The target was the SPI-1 type III secretion system chaperone SpaK from Enterobacterales: MNIDIVSLVRLALVESGCDESLLGDFDAHSTISLDFENSPSLLISMVDDNVWIWSKICEAHETILRNNASAILEKIMGGCQFSITEQLQLTENEGYLELRGMVHPGYLESSQRFADALDEFFSHQEDFLRLIR

The starting binder was a nanobody of 119 residues: EVQLVESGGGLVQPGGSLTLSCAASGSTSSIKKMAWYRQAPGKKRELVAGINILGSINYMDSVKGRFTISRDNAKNSVYLQMNSLRAEDTAVYYCAASDGVFTKGYDYWGQGTLVTVSS

The two are predicted to dock like this:
């Protein structure tokens, strides 16, 4: 079954009272961006029929990992409910630390369920940024 | 735990103005959005205006151009400036707050403040 992720995102924004202008340019086969003034963008991508929520958190400097390794590990080990693996992934790509979660199908069943995933990811992003400052 | 306290309600003549205030206290750092709802006797509670930490603002159609919602981040407070008041604006006004940005509902509610628009 094909997921109309654009519609899920648009409905979640409208139902929550967010501006639809947060949406960048997109189609169903590319990355959807929710762009914020003072936070990293939330990115939503379809990869092999799976939906990912992810973000480029910050530039990957060695001192970030060295100074914060214990706290980062505890945060990741704390889990993530919307993720099919029950955790978020932290990776380095193209000079950035990226936080990623693959969305469990149950969170794709309605805009309200998808909004739950978006809120959880946003909260994790905020926590991570406070942790590594 | 978040507590919300509304103030500024009262009796006003049609065409008049009031400013409602809502102060949040307690665990306020988690608040992502705040709103004003109202409930007139015999009617369902309805969203009047909302504002979130991303800067999004929304109004119900009947108050657009007359009401303005604003937020003071330092005080964890939200305000509703109500101008050109009409009899149909008579209601108990409730402040609401949520820990989520993208979810529809609100987790915390005040006790309400009465606004009466009458000659």

The site on SpaK combined a hydrophobic patch, including Leu13, Leu34, Phe36, Leu42, Leu118 and Phe122, with the acidic helix residues Asp116, Asp119 and Glu126. All three binding loops of the nanobody (CDR1, CDR2 and CDR3) reached it. Residues are numbered sequentially along each chain, not by an antibody scheme. Every structure and every change in binding came from computation rather than measurement. In each round, mutations were made in the best design so far, termed the parent sequence, and judged against it.

## Round 1: positions 58 and 102

Once tyrosine was put in place of Asn58 and valine in place of Phe102, the predicted interaction was severely undermined. Phe102 in CDR3 had nestled in the target's hydrophobic patch, whereas Asn58 in CDR2 only grazed target Gly17. The variant had no reliable binding mode. Valine probably left the patch underfilled, although the mutations were not separated.

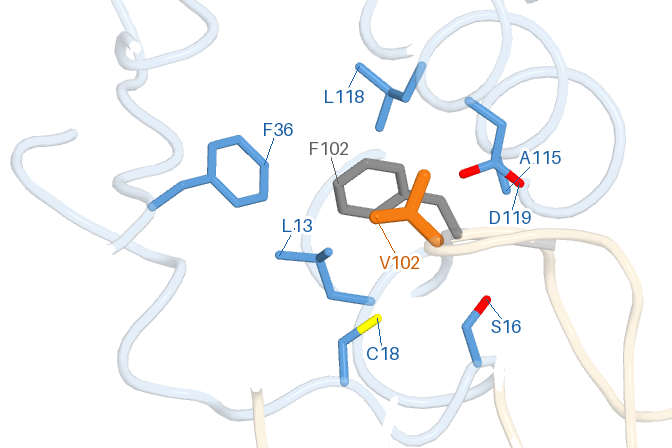
Valine in place of Phe102 near target Leu13, Phe36 and Leu118, with the old side chain gray, the new one orange and target residues blue. Here and below, any dashes link polar atoms that lie close in one sampled model; the text goes by what most predictions agree on, which may be fewer bonds.

## Round 2: positions 32 and 52

With glutamine in place of Lys32 and isoleucine in place of Asn52, the modelled interface became far weaker. Lys32 in CDR1 had rested against target Phe122 and formed a salt bridge with Glu126, while Asn52 in CDR2 brushed target Gly17 and Cys18. No dependable complex emerged, perhaps partly because neutral glutamine could not replace the ion pair.

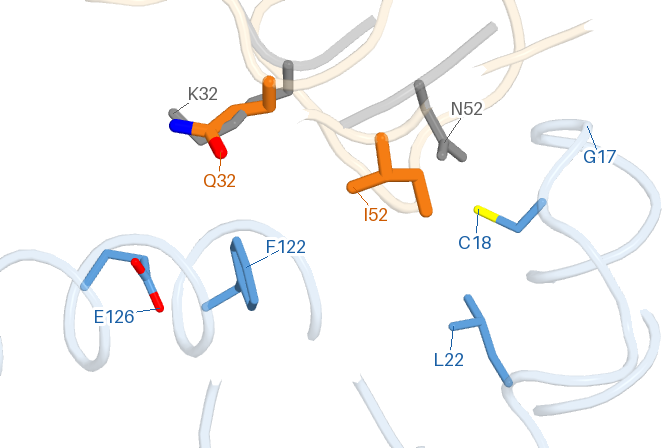
Glutamine in place of Lys32 and isoleucine in place of Asn52, with target Gly17, Cys18, Phe122 and Glu126.

## Round 3: position 100

Weaker binding was computed for phenylalanine in place of Gly100. This CDR3 glycine had made only glancing contact with target Asp119. The variant could not be placed with confidence, so crowding or lost backbone flexibility remained conjectures.

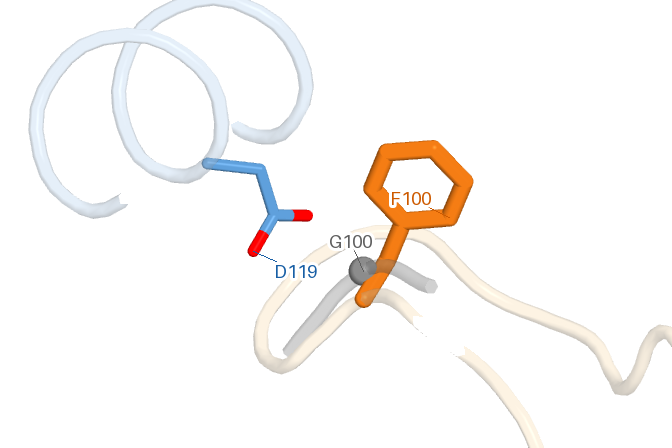
Phenylalanine in place of Gly100, beside target Asp119.

## Round 4: positions 53 and 56

Lysine in place of Ile53 and histidine in place of Ser56 sent predicted affinity sharply down. In CDR2, Ile53 had leaned on target Phe122, and Ser56 had lain against target Cys18 while hydrogen-bonding to the Asp19 backbone. Either a charge at the nonpolar contact or added bulk at position 56 might explain why no clear binding mode remained.

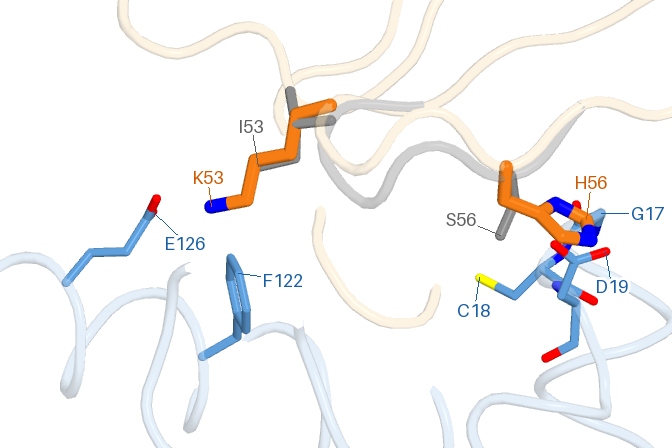
Lysine in place of Ile53 and histidine in place of Ser56, laid onto the earlier pose near target Cys18, Asp19 and Phe122.

## Round 5: position 103

With arginine in place of Thr103, the binder was predicted to outperform the parent sequence. This CDR3 threonine had touched target Ala115, Asp116 and Asp119, hydrogen-bonding to the last through both side chain and backbone. Arginine retained only the backbone bond, so the contacts did not explain the gain, though a positive charge may have suited the acidic helix. The mutation was carried forward.

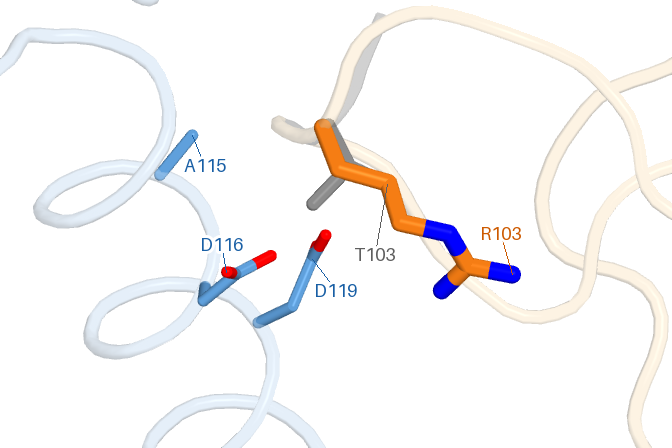
Arginine in place of Thr103, with target Ala115, Asp116 and Asp119.

## Round 6: position 104

When threonine was introduced in place of Lys104, the prediction was of essentially no change in binding. The CDR3 lysine's packing and backbone hydrogen bond with target Gln112 gave way to contact with target Glu15, and binder Ser56 lost its packing against target Asp19. The changes apparently balanced, and the parent sequence kept its lysine.

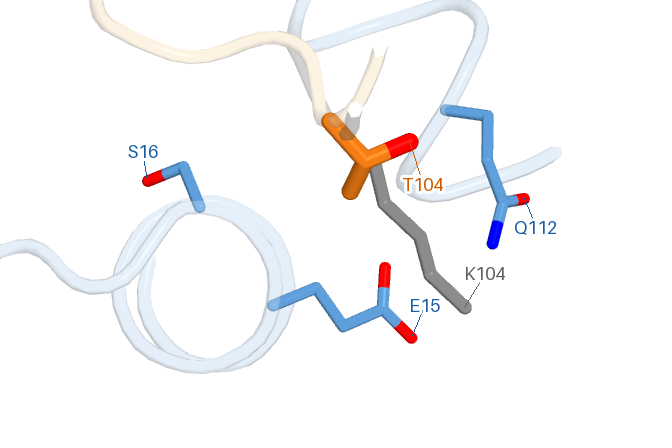
Threonine in place of Lys104, with target Glu15, Ser16 and Gln112.

## Round 7: positions 32 and 103

Once arginine stood in place of Lys32 and threonine in place of Arg103, the modelled interaction was greatly weakened, leaving no trustworthy pose. Threonine merely restored the starting residue, so the loss of the pose suggested that the larger arginine, despite its conserved charge, fitted poorly where lysine had met target Phe122 and Glu126.

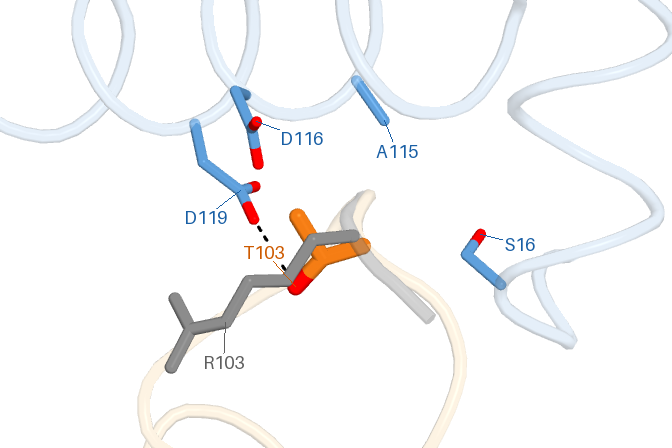
Threonine in place of Arg103, with target Ala115, Asp116 and Asp119.

## Round 8: positions 101 and 103

With leucine in place of Val101 and glycine in place of Arg103, the predicted interface became much weaker. Both original CDR3 residues had hydrogen-bonded to target Asp119 through their backbones, and Val101 also touched target Phe122. No convincing complex was found; a longer side chain or a looser backbone may have disturbed the loop around binder Phe102.

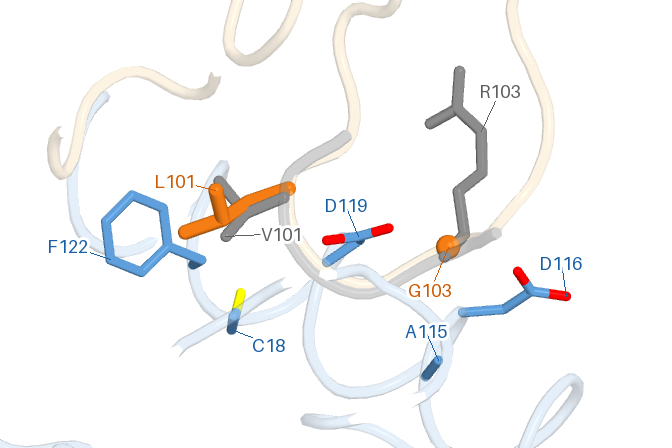
Leucine in place of Val101 and glycine in place of Arg103, with target Asp116, Asp119 and Phe122.

## Round 9: positions 53 and 103

Far weaker binding was computed for tyrosine in place of both Ile53 and Arg103. The binder's placement became uncertain. One ring may have crowded target Phe122, while the other removed a positive charge near target Asp119, but their separate effects were unknown.

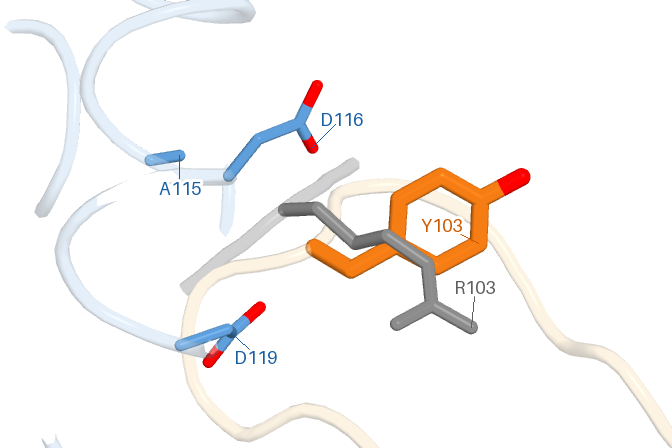
Tyrosine in place of Arg103, with target Ala115, Asp116 and Asp119.

## Round 10: positions 33 and 52

Serine in place of Lys33 and tyrosine in place of Asn52 lowered predicted affinity steeply. Lys33 in CDR1 had only skimmed target Ser16, as Asn52 had target Gly17 and Cys18. Such light contacts did not explain the loss of a reliable pose.

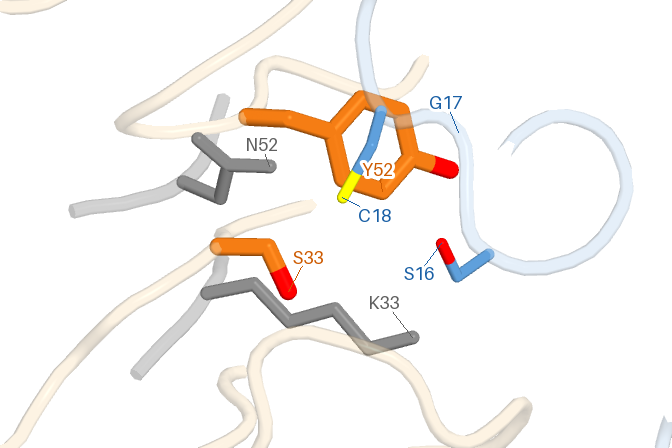
Serine in place of Lys33 and tyrosine in place of Asn52, with target Ser16, Gly17 and Cys18.

## Round 11: position 102

With tyrosine in place of Phe102, the binder was predicted to fall far short of the parent sequence. No credible complex formed, although only a hydroxyl had been added. The pocket lined by target Leu13, Leu34, Phe36, Leu42 and Leu118 presumably offered that polar group neither room nor a hydrogen-bonding partner.

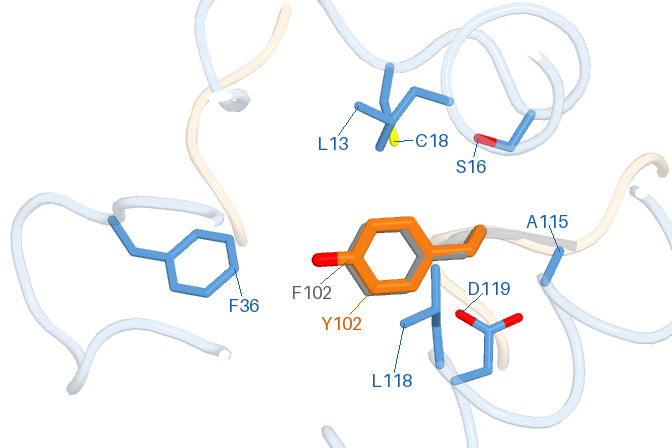
Tyrosine in place of Phe102, with target Leu13, Phe36 and Leu118.

## Round 12: positions 52 and 104

When glycine was introduced in place of Asn52 and arginine in place of Lys104, the computed verdict was severe impairment, with no secure binding mode. Arginine may have disturbed the contact with target Gln112. However, position 104 had tolerated threonine, making a loosened CDR2 a plausible, though unisolated, cause.

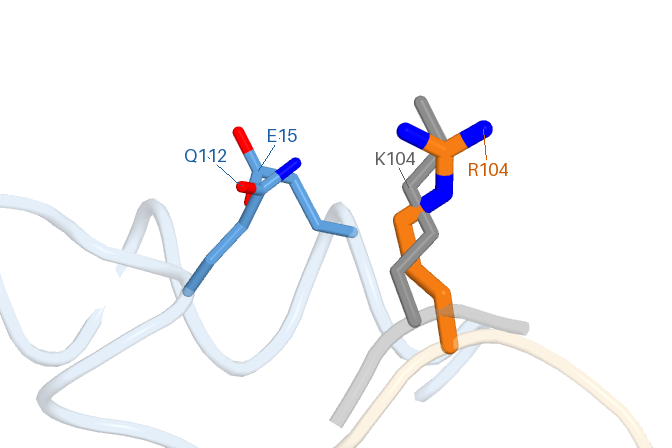
Arginine in place of Lys104, with target Glu15 and Gln112.

## Round 13: positions 56 and 58

Once arginine was put in place of Ser56 and glutamine in place of Asn58, the predicted interaction was badly undermined. Arg56 gained a salt bridge with target Asp19 and a hydrogen bond to Ser21, but lost serine's contact with target Cys18 and its bond to the Asp19 backbone. Gln58 merely grazed target Ser16 and Gly17. Close fit against this target loop seemed to matter more than charge pairing.

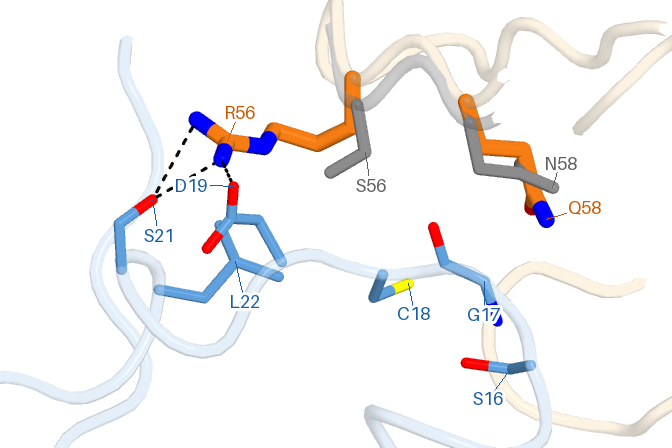
Arginine in place of Ser56 and glutamine in place of Asn58, with target Gly17, Cys18, Asp19 and Ser21.

## Round 14: positions 56 and 58

With aspartate in place of Ser56 and glutamine in place of Asn58, the modelled interface became stronger. Asp56 preserved the packing against target Cys18 and Asp19 and the bond to the Asp19 backbone, despite bringing two negative charges close together. Only position 56 differed from the preceding variant, suggesting that a short hydrogen-bonding side chain fitted better there. The gain over the parent sequence was not evident from the contacts and could not be assigned to either mutation. Both were carried forward.

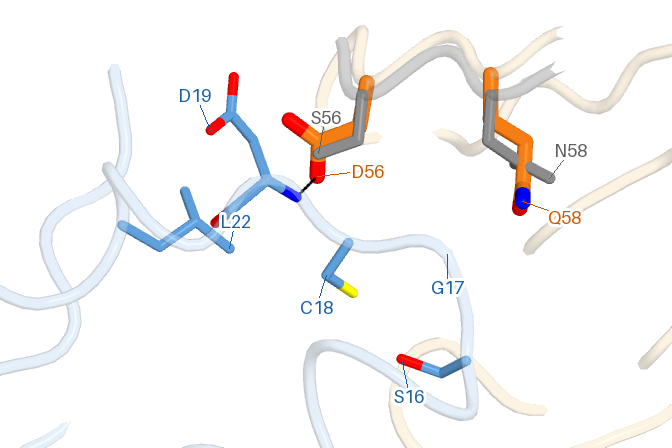
Aspartate in place of Ser56 and glutamine in place of Asn58, with target Gly17, Cys18 and Asp19.

## Round 15: positions 53 and 103

Proline in place of Ile53 and serine in place of Arg103 drove predicted affinity far down. Pro53 lost the contact with target Phe122. Ser103 kept the backbone bond to target Asp119, but offered a hydrogen bond where arginine had by now formed a salt bridge. Binder Lys104 also lost its packing against target Glu15. Any of these losses could have contributed.

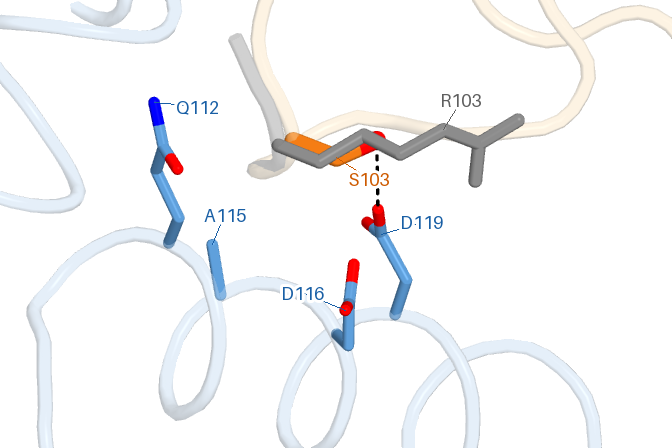
Serine in place of Arg103, with target Gln112, Asp116 and Asp119.

## Round 16: position 52

With serine in place of Asn52, the binder was predicted to perform much worse than the parent sequence. Serine made no stable target contact; elsewhere, binder Asp56 lost its packing against target Asp19, and Arg103 its salt bridge with target Asp119. Despite its own faint contacts, Asn52 appeared to support the wider interface, consistent with the earlier losses involving this position.

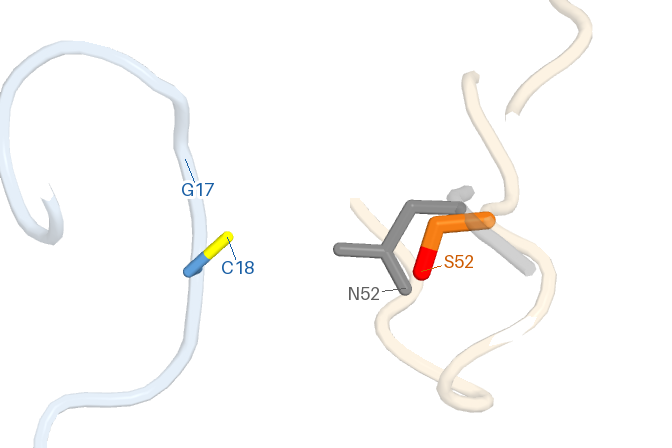
Serine in place of Asn52, with target Gly17 and Cys18.

## Round 17: position 100

When isoleucine was introduced in place of Gly100, the prediction was of greatly impaired binding. As with phenylalanine, no reliable pose remained, possibly because a hydrophobic side chain was ill suited to the neighbourhood of target Asp119.

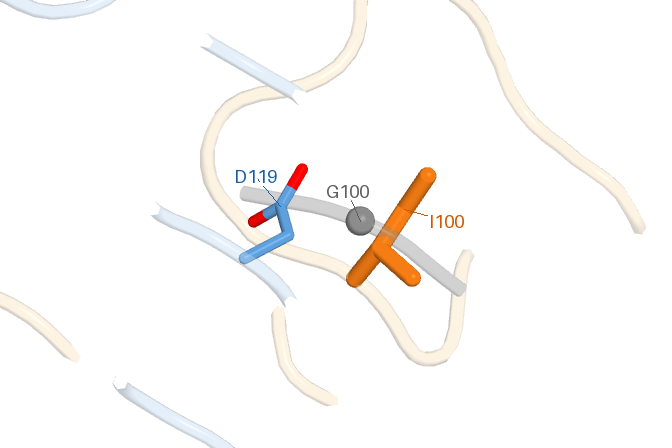
Isoleucine in place of Gly100, beside target Asp119.

## Round 18: positions 54 and 100

Once phenylalanine stood in place of Leu54 and arginine in place of Gly100, the predicted interaction was strengthened. In CDR2, Phe54 kept leucine's contacts with target Phe36 and Phe122 and also reached Cys18 and Leu22. Arg100 formed a salt bridge with target Asp116 and lay against Asp119, suggesting that the earlier losses at this position reflected side-chain chemistry more than a need for glycine. Binder Val101 lost contact with target Phe122, and Arg103 its salt bridge with target Asp119. Neither mutation was tested alone, and both were retained.

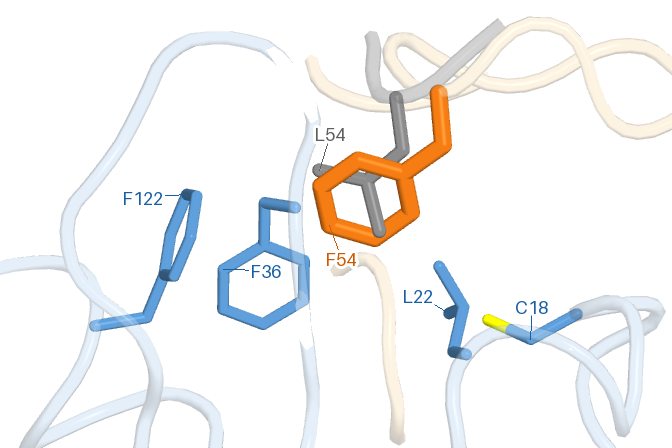
Phenylalanine in place of Leu54, with target Cys18, Leu22, Phe36 and Phe122.

## The resulting design

The best design carried Phe54, Asp56, Gln58, Arg100 and Arg103, had a confidently modelled interface, and was predicted to bind far better than the starting nanobody: EVQLVESGGGLVQPGGSLTLSCAASGSTSSIKKMAWYRQAPGKKRELVAGINIFGDIQYMDSVKGRFTISRDNAKNSVYLQMNSLRAEDTAVYYCAASDRVFRKGYDYWGQGTLVTVSS

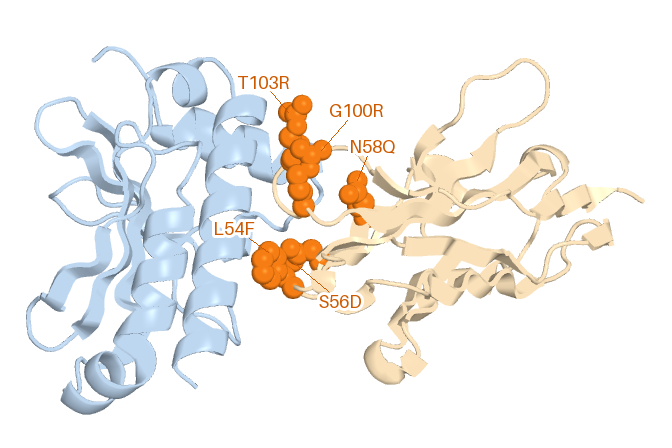
The final complex, with the target pale blue, the binder pale orange and side chains that differ from the start as orange spheres.

The predictions favored a binder anchored in the hydrophobic patch by Phe102, with nonpolar Ile53 and aromatic Phe54 covering target Phe122 and Lys32 pairing with target Glu126. Along the acidic helix, they favored arginines at binder positions 100 and 103, both finally bridging to target Asp116, and backbone hydrogen bonds from residues 101 to 103 to target Asp119. Against the target's Gly17 to Asp19 loop, they favored retaining Asn52 and a short hydrogen-bonding side chain at position 56. Position 104 accepted lysine or threonine.

The predictions argued against tyrosine at 102, hydrophobic residues at 100, arginine at 56 and serine at 52. Shrinking Phe102 or replacing Lys32, Lys33, Ile53 or Val101 was also disfavored, though only on the evidence of paired mutations.